# Designing an antibody Fv against elongation factor Tu

The target was elongation factor Tu from an unclassified Massilia: MTIPSYHHITAKIRMLTPERGGRASPIPGGEFTGILAARGQQFSFRCRMPEGGLAPGVTATVDIEFMFPELALPFFKVLNEFTLWEGVTIGHGRVVKLPEA

The starting Fv, numbered sequentially along its heavy (H:) and light (L:) chains, was: VH: QVQLVQSGGEVKKPGASVKVSCKASGYTFTKYLISWVRQAPGQGLEWMGWIRPKYGSTNYEQKFQGRVTMTTDTSTGTAYMELRSLTSDDTAVYYCARITPKIEEGNYTIAMDVWGQGTTVTVSS VL: DIQLTQSPDSLAVSLGERATINCKSSQSLQLLNQQKNSLAWYQQKPGQPPKLLIYWASTRASGVPDRFSGSGSGTDFTLTISSLQAEDVAVYYCQQLFNMKFTFGGGTKVDIK

Predicted starting complex, target first:
Amino acid sequence: MTIPSYHHITAKIRMLTPERGGRASPIPGGEFTGILAARGQQFSFRCRMPEGGLAPGVTATVDIEFMFPELALPFFKVLNEFTLWEGVTIGHGRVVKLPEA
Amino acid sequence: QVQLVQSGGEVKKPGASVKVSCKASGYTFTKYLISWVRQAPGQGLEWMGWIRPKYGSTNYEQKFQGRVTMTTDTSTGTAYMELRSLTSDDTAVYYCARITPKIEEGNYTIAMDVWGQGTTVTVSS
Amino acid sequence: DIQLTQSPDSLAVSLGERATINCKSSQSLQLLNQQKNSLAWYQQKPGQPPKLLIYWASTRASGVPDRFSGSGSGTDFTLTISSLQAEDVAVYYCQQLFNMKFTFGGGTKVDIK
């Protein structure tokens, strides 16, 4: 029996500080939706933030789901880098691993 | 021809549940998402959530979290939306719509480009 | 969450005249390609499901007449019907599609004066 997977990548992300243009306040814990950008392309994503949220300047490892993974995954191979976008860049990330098939 | 055909209208009592079906044809069902949108009489469109048929993952609007369940049957190409603990405020036309990526110059957006005909659910005592 | 405010709630326009509908977003819908915005417009005639008119804020969907045009960027968007026809009597909705959680505007009813 194959367990369905909707986590398409695992990535390490670091939020920019406000001084560098990032958010002034933490992302709250729980579900977060946003935009990832890689090589000039953008992709809607969802992840679960750590229980305490993700403050500016802080790093976390998260599991990421894309709305259309077939369009996104070519841009998110292991070690590929990307940014988080909220009208401006708010953070940076790097793909750590893909889920097992 | 791409088409979404919904189940017929229903009359329910408060506290009951309703399950609306949405049969897709003319395209690869698992390649696109299905969104559910409702419209109370004389009111605007209200997004309820979407489901990804390929994996069964969902995204529900906060208002419906805990009361709604969206499922699919990929063997028949059918999406379902079940809304529990109905009240008169749930009287509405319920639509399914296909979420389609629109690709231009290496970028994409999404749109709800194909809609079902709607299913009227009336909740009355 | 992203909120959309449409104005006016309703308008009456003489046949052949221009109809203008506004939609304001509580936050920018602008994409990395600054000429693209994650906003769609829908037409809903009485007793019918909504029909997609515009996506990317300004791109007409297939089969949509040239009299429909979308414009705007960031937080302020406009749907224009350059010469209103009888079949354009409908309610028009904007929708944001910026992140995986969607929101419709409240709608604008267009009637013939």

All structures and binding effects described here were predicted by computation rather than measured in a laboratory.

## The CDR-H2 and light-chain surfaces

Step 1, H:L33I + H:R52Q + L:L32I, was predicted to be harmless but no improvement, so the starting design remained the reference, meaning the best design so far. Both isoleucines kept the leucines' target partners (written without a prefix): M67 and F68 for H:I33, and A37, Q42 and W85 for L:I32. H:Q52 still hydrogen-bonded to the M67 backbone but lacked arginine's bond to F66 and salt bridge with E65, which suggested that these were dispensable or offset here.

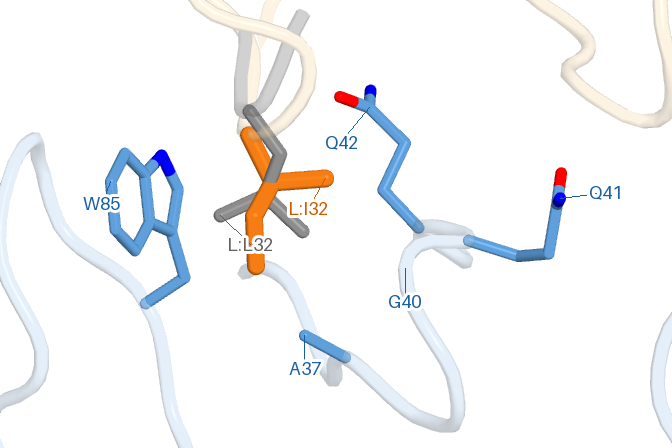
L:L32I, with the old side chain in gray, the new one in orange and target residues including A37, Q42 and W85 in blue. Here and below, any dashes link polar atoms that lie close in one sampled model; the text goes by what most predictions agree on, which may be fewer bonds.

Step 2, L:N99G, was favored by the calculation and became the reference. Asparagine had rested against T33, whereas glycine made a backbone hydrogen bond to S44. The neighboring L:M100 backbone gained a bond to T33 and H:N59 reached R46, although H:S57 lost its bond to E65. Removing the side chain probably let CDR-L3 settle closer to the target's strands.

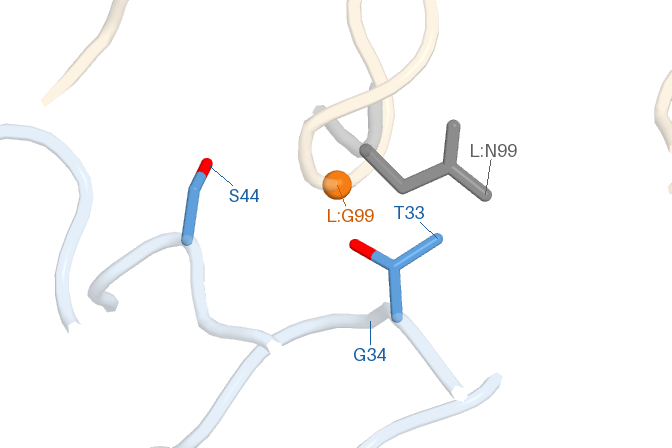
L:N99G beside target residues T33, G34 and S44.

Step 3, H:Y55I + H:G106Y, was inferior by the score and was dropped. H:Y55 had touched I3, P69 and E70 and hydrogen-bonded to S5 and E70, while the shorter isoleucine found no lasting partner. H:Y106 kept the backbone bond to Q41 and added packing there, but H:N59 let go of R46. Losing tyrosine's ring and hydroxyl at H:55 was a plausible cause, though it was not tested alone.

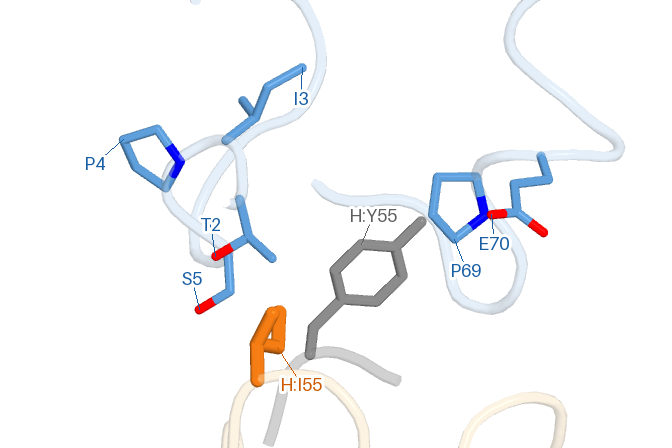
H:Y55I near target residues I3, S5, P69 and E70.

Step 4, H:R52Y + H:S57R + L:K101D, was predicted to be helpful, and all three substitutions were carried forward. Serine at H:57 had reached only S5 and Y6. Arginine extended to H8 and took over the former role of H:R52, pairing with E65 and bonding to the F66 and M67 backbones. H:Y52 now lay against F68 and E70 and hydrogen-bonded to the latter, while L:D101 met T33 more fully than lysine had. Relocating the arginine may have preserved its polar network while making room for a ring, but no single substitution could be credited.

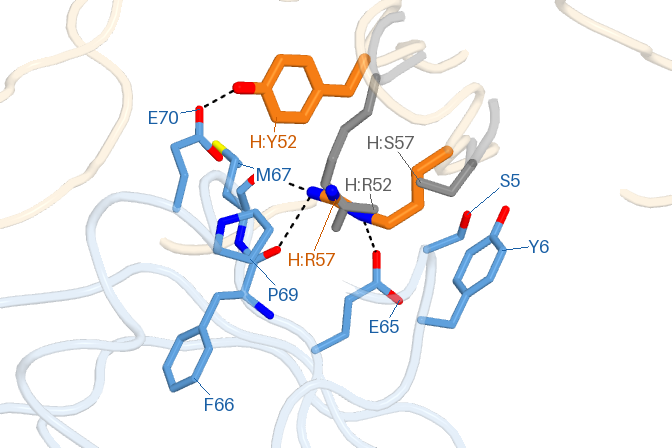
H:S57R + H:R52Y among target residues S5, Y6, E65, F66, M67 and E70.

## The M67–F68 loop and the Q42 strand

Step 5, H:L33Y + L:F98I, was strongly disfavored by the calculation and was discarded. H:Y33 still covered M67 and F68 and added a bond to the M67 backbone, yet H:Y52 lost its F68 contact and E70 bond, and H:Y55 left P69. L:I98 retained only I35 from the G34, I35 and W85 patch that phenylalanine had spanned. Either disturbance could have outweighed new contacts made by H:Y108.

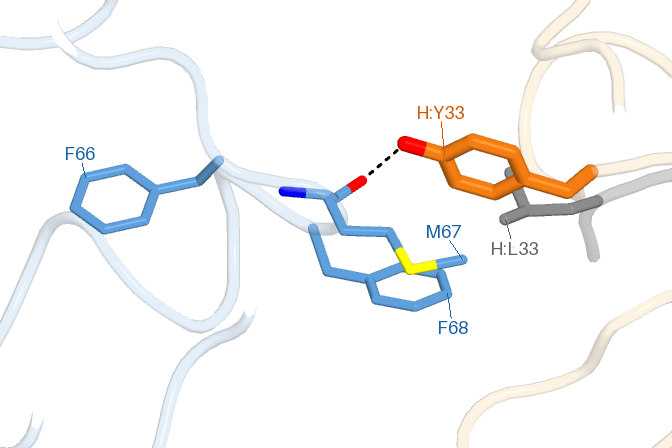
H:L33Y beside target residues F66, M67 and F68.

Step 6, H:Y108I + H:T109S, was level with the reference by the score and was not adopted. Isoleucine leaned on Q42 as tyrosine had, while serine only grazed M67 and F68 where threonine had packed against M67. Neither the ring nor the methyl group appeared essential.

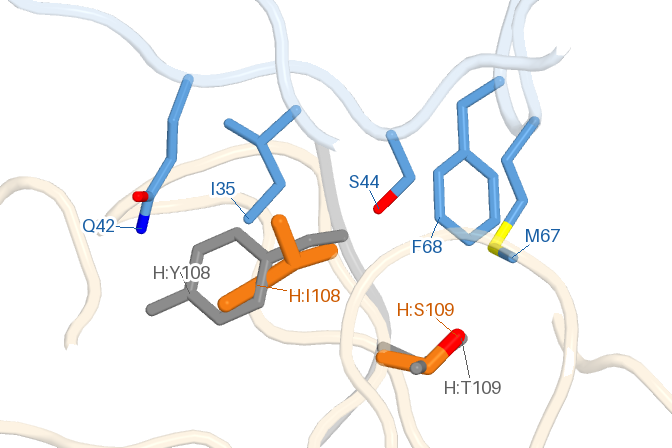
H:Y108I + H:T109S with target residues Q42, S44, M67 and F68.

Step 7, L:L31F, was predicted to be very harmful, and leucine stayed. Both side chains lay against Q42, so the contacts did not explain the result. The larger, rigid ring may have fitted poorly within CDR-L1.

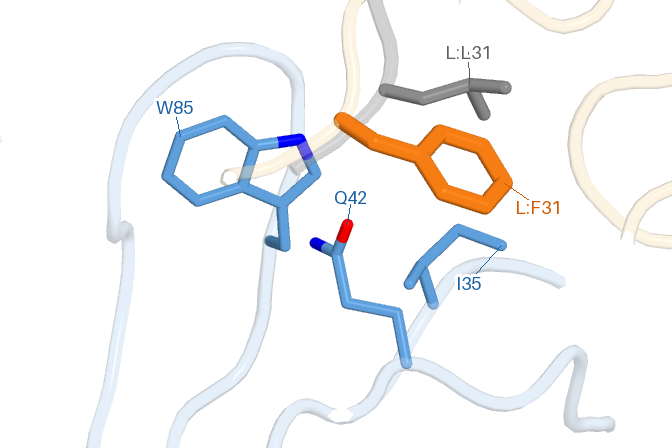
L:L31F near target residues I35, Q42 and W85.

Step 8, H:E105T + H:N107I + L:D101M, was disfavored by the calculation and was set aside. H:E105 and H:N107 had paired backbone to backbone with Q42, and H:N107 had also bonded to S44 and F68 while touching F43, F68 and L71. Afterward, H:T105 merely brushed Q41 and H:I107 only packed against Q42. Since L:M101 kept the T33 contact, the likelier cause was CDR-H3 losing its pairing with the strand.

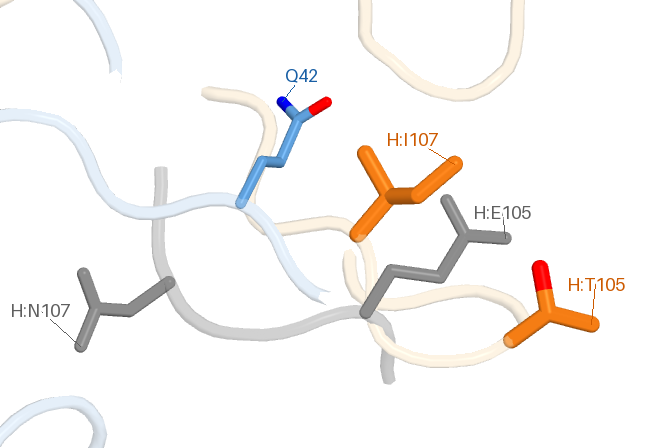
H:N107I + H:E105T beside target residue Q42, with the old binder laid onto the new pose.

Step 9, H:L33K + H:R57Q + H:Y108H, was inferior by the score, leaving the reference unchanged. H:K33 bonded to the M67 backbone but gave up F68. H:Q57 still hydrogen-bonded to E65 and F66, but lost the salt bridge and its reach to Y6, H8 and M67. H:H108 added a bond to Q42. Placing a charge on a nonpolar patch and removing one beside E65 could both have contributed.

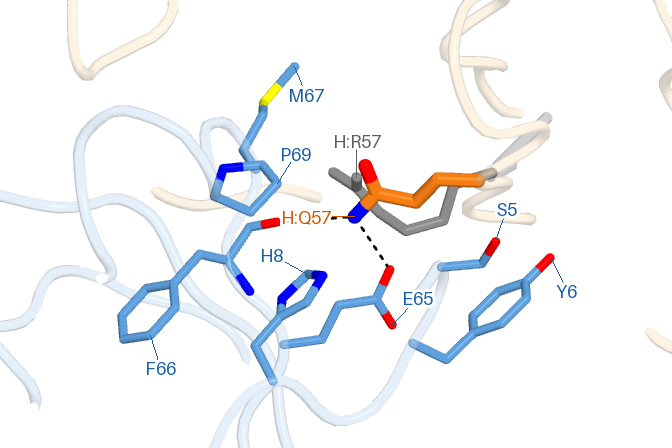
H:R57Q among target residues S5, Y6, H8, E65, F66 and M67.

## The strands around T33, Q41 and R46

Step 10, L:G99N, was far inferior by the score, so glycine was retained. The restored asparagine touched T33 and G34, and both it and L:D101 hydrogen-bonded to T33. However, the backbone bonds from L:M100 to T33 and from H:N107 to S44 disappeared, as did the contact of L:Q27 with E86. Together with step 2, this suggested that asparagine held the surrounding loops away from better interactions.

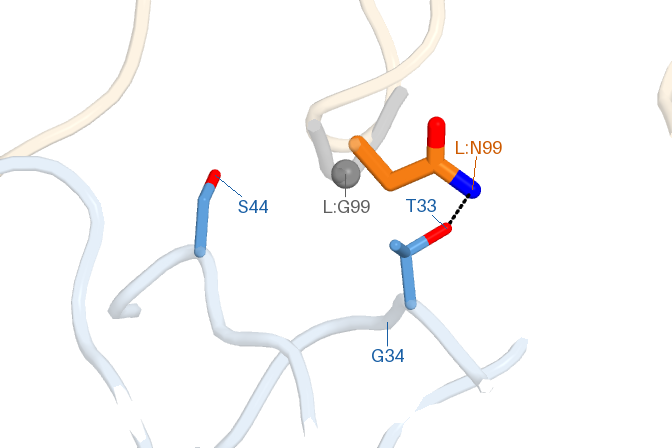
L:G99N beside target residues T33, G34 and S44.

Step 11, H:N59F + H:P101Y, was superior by the score and became the reference. H:F59 gave up asparagine's hydrogen bond to R46 but packed against both R46 and T33. H:Y101 met F68, as proline had. Meanwhile H:N107 left F43 and L71 and rearranged its bonds to Q42 and S44. Aromatic rings can lie well against arginine's flat guanidinium group or another ring, so either substitution may have supplied the gain.

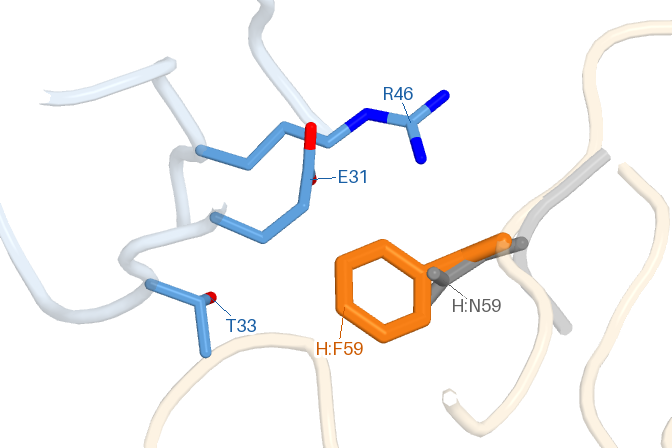
H:N59F near target residues E31, T33 and R46.

Step 12, H:E105L, was neither favored nor disfavored by the calculation, and glutamate stayed. Leucine preserved the backbone pairing with Q42 and added contact with Q41. This position seemed to work mainly through its backbone, whose bond had been lost in step 8.

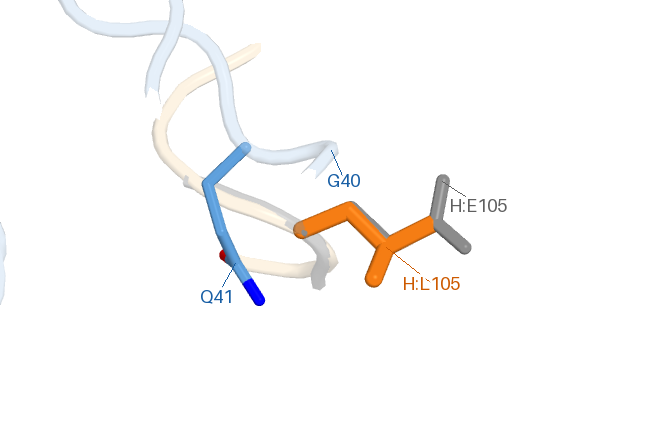
H:E105L beside target residues G40 and Q41.

Step 13, H:F59M, was predicted to be harmless but did not displace the reference. Methionine kept R46 and lost T33, while packing against E70 passed from H:Y52 to H:Y55. A flexible nonpolar chain apparently covered R46 about as well as a ring.

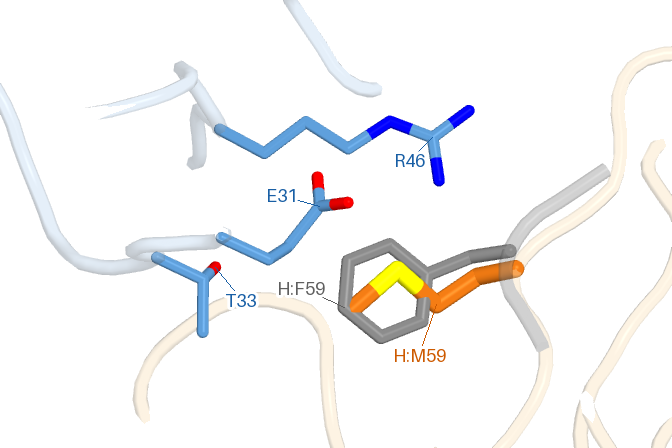
H:F59M with target residues E31, T33 and R46.

## The surroundings of M67 and W85

Step 14, H:L33F, was about equal by the score, and leucine was kept. Phenylalanine contacted the same M67 and F68, but H:W50 lost M67 and H:Y52 no longer packed against F68 or E70. The extra bulk may have traded its neighbors' contacts for its own. With steps 1, 5 and 9, this pointed to a position tolerant of different shapes but perhaps not of polar groups.

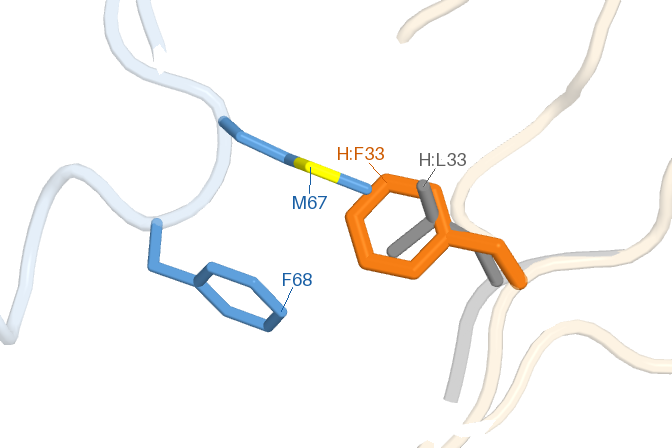
H:L33F beside target residues M67 and F68.

Step 15, H:W50V + L:Q30Y + L:Q34V, was predicted to be very harmful and was rejected. In the reference, H:W50 had covered M67, while L:Q30 bonded to W85 through its backbone and L:Q34 packed against it. The variant could not be placed reliably on the target, so its contacts were unknown. Shrinking side chains at two separate patches might have weakened both.

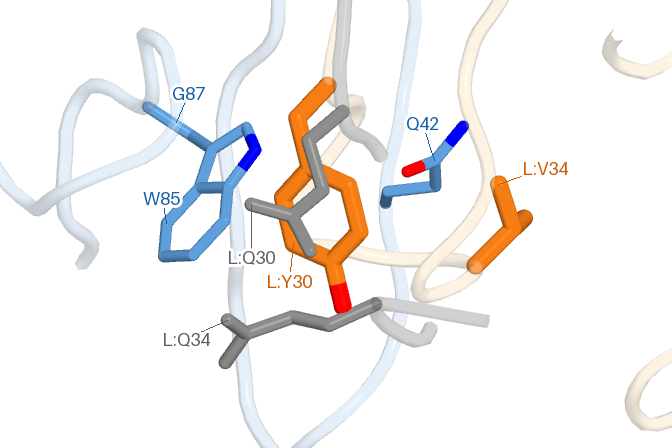
L:Q30Y + L:Q34V near target residues Q42, W85 and G87, with the variant laid onto the earlier design's pose.

Step 16, H:R57H + H:Y108K + L:Q30Y, was heavily disfavored by the calculation and was not kept. H:H57 retained P69 and the bonds to the F66 and M67 backbones but, being shorter and mostly neutral, lost S5, H8 and the E65 salt bridge. H:K108 and L:Y30 made no persistent contact where their predecessors had met Q42 and W85, and backbone bonds from H:E105 and H:N107 to Q42 also broke. The cost could not be assigned to one substitution.

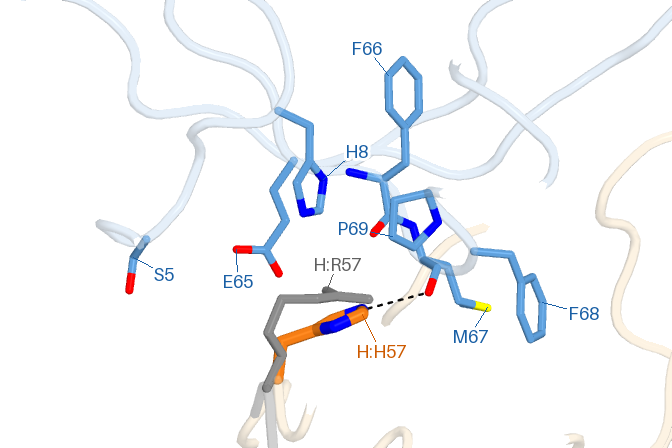
H:R57H among target residues S5, H8, E65, F66, M67 and P69.

## The interface as a whole

The best design came from step 11 and carried H:R52Y + H:S57R + H:N59F + H:P101Y + L:N99G + L:K101D. It was far superior to the start by the score, and its interface was modelled with confidence.

Its sequence was: VH: QVQLVQSGGEVKKPGASVKVSCKASGYTFTKYLISWVRQAPGQGLEWMGWIYPKYGRTFYEQKFQGRVTMTTDTSTGTAYMELRSLTSDDTAVYYCARITYKIEEGNYTIAMDVWGQGTTVTVSS VL: DIQLTQSPDSLAVSLGERATINCKSSQSLQLLNQQKNSLAWYQQKPGQPPKLLIYWASTRASGVPDRFSGSGSGTDFTLTISSLQAEDVAVYYCQQLFGMDFTFGGGTKVDIK

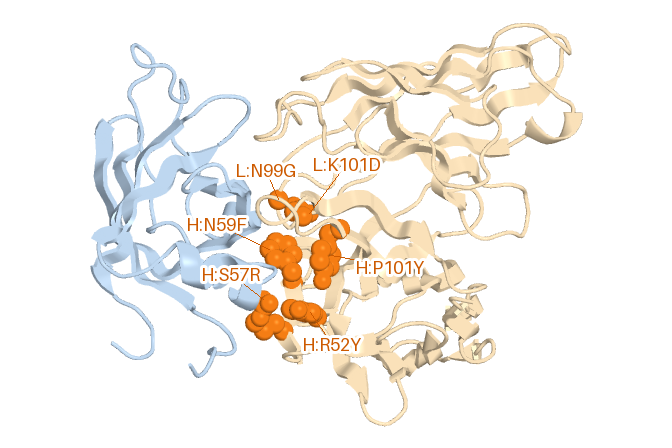
The final complex, with the target in pale blue, the binder in pale orange and side chains that differed from the start as orange spheres.

The predictions favored nonpolar and aromatic cover for M67 and F68, supplied by H:L33, H:W50, H:Y101, L:M100 and L:F102. Beside that patch, they favored an arginine at H:57 reaching E65 and the F66–M67 backbone, with tyrosines at H:52 and H:55 bonding to E70. Along the strands, they favored glycine at L:99, phenylalanine or methionine at H:59 against R46, and a CDR-H3 backbone paired with Q42 through H:105 and H:107. L:L31 and L:L32 covered Q42, and L:F98 spanned I35 and W85.

The clearest things to avoid were asparagine at L:99 and phenylalanine at L:31, each tested alone. Less certainly, because the substitutions came in groups, the predictions disfavored polar groups at H:33, loss of the H:57 charge, isoleucine at H:107, tyrosine at L:30, and smaller aliphatic replacements for the rings at H:50, H:55 and L:98.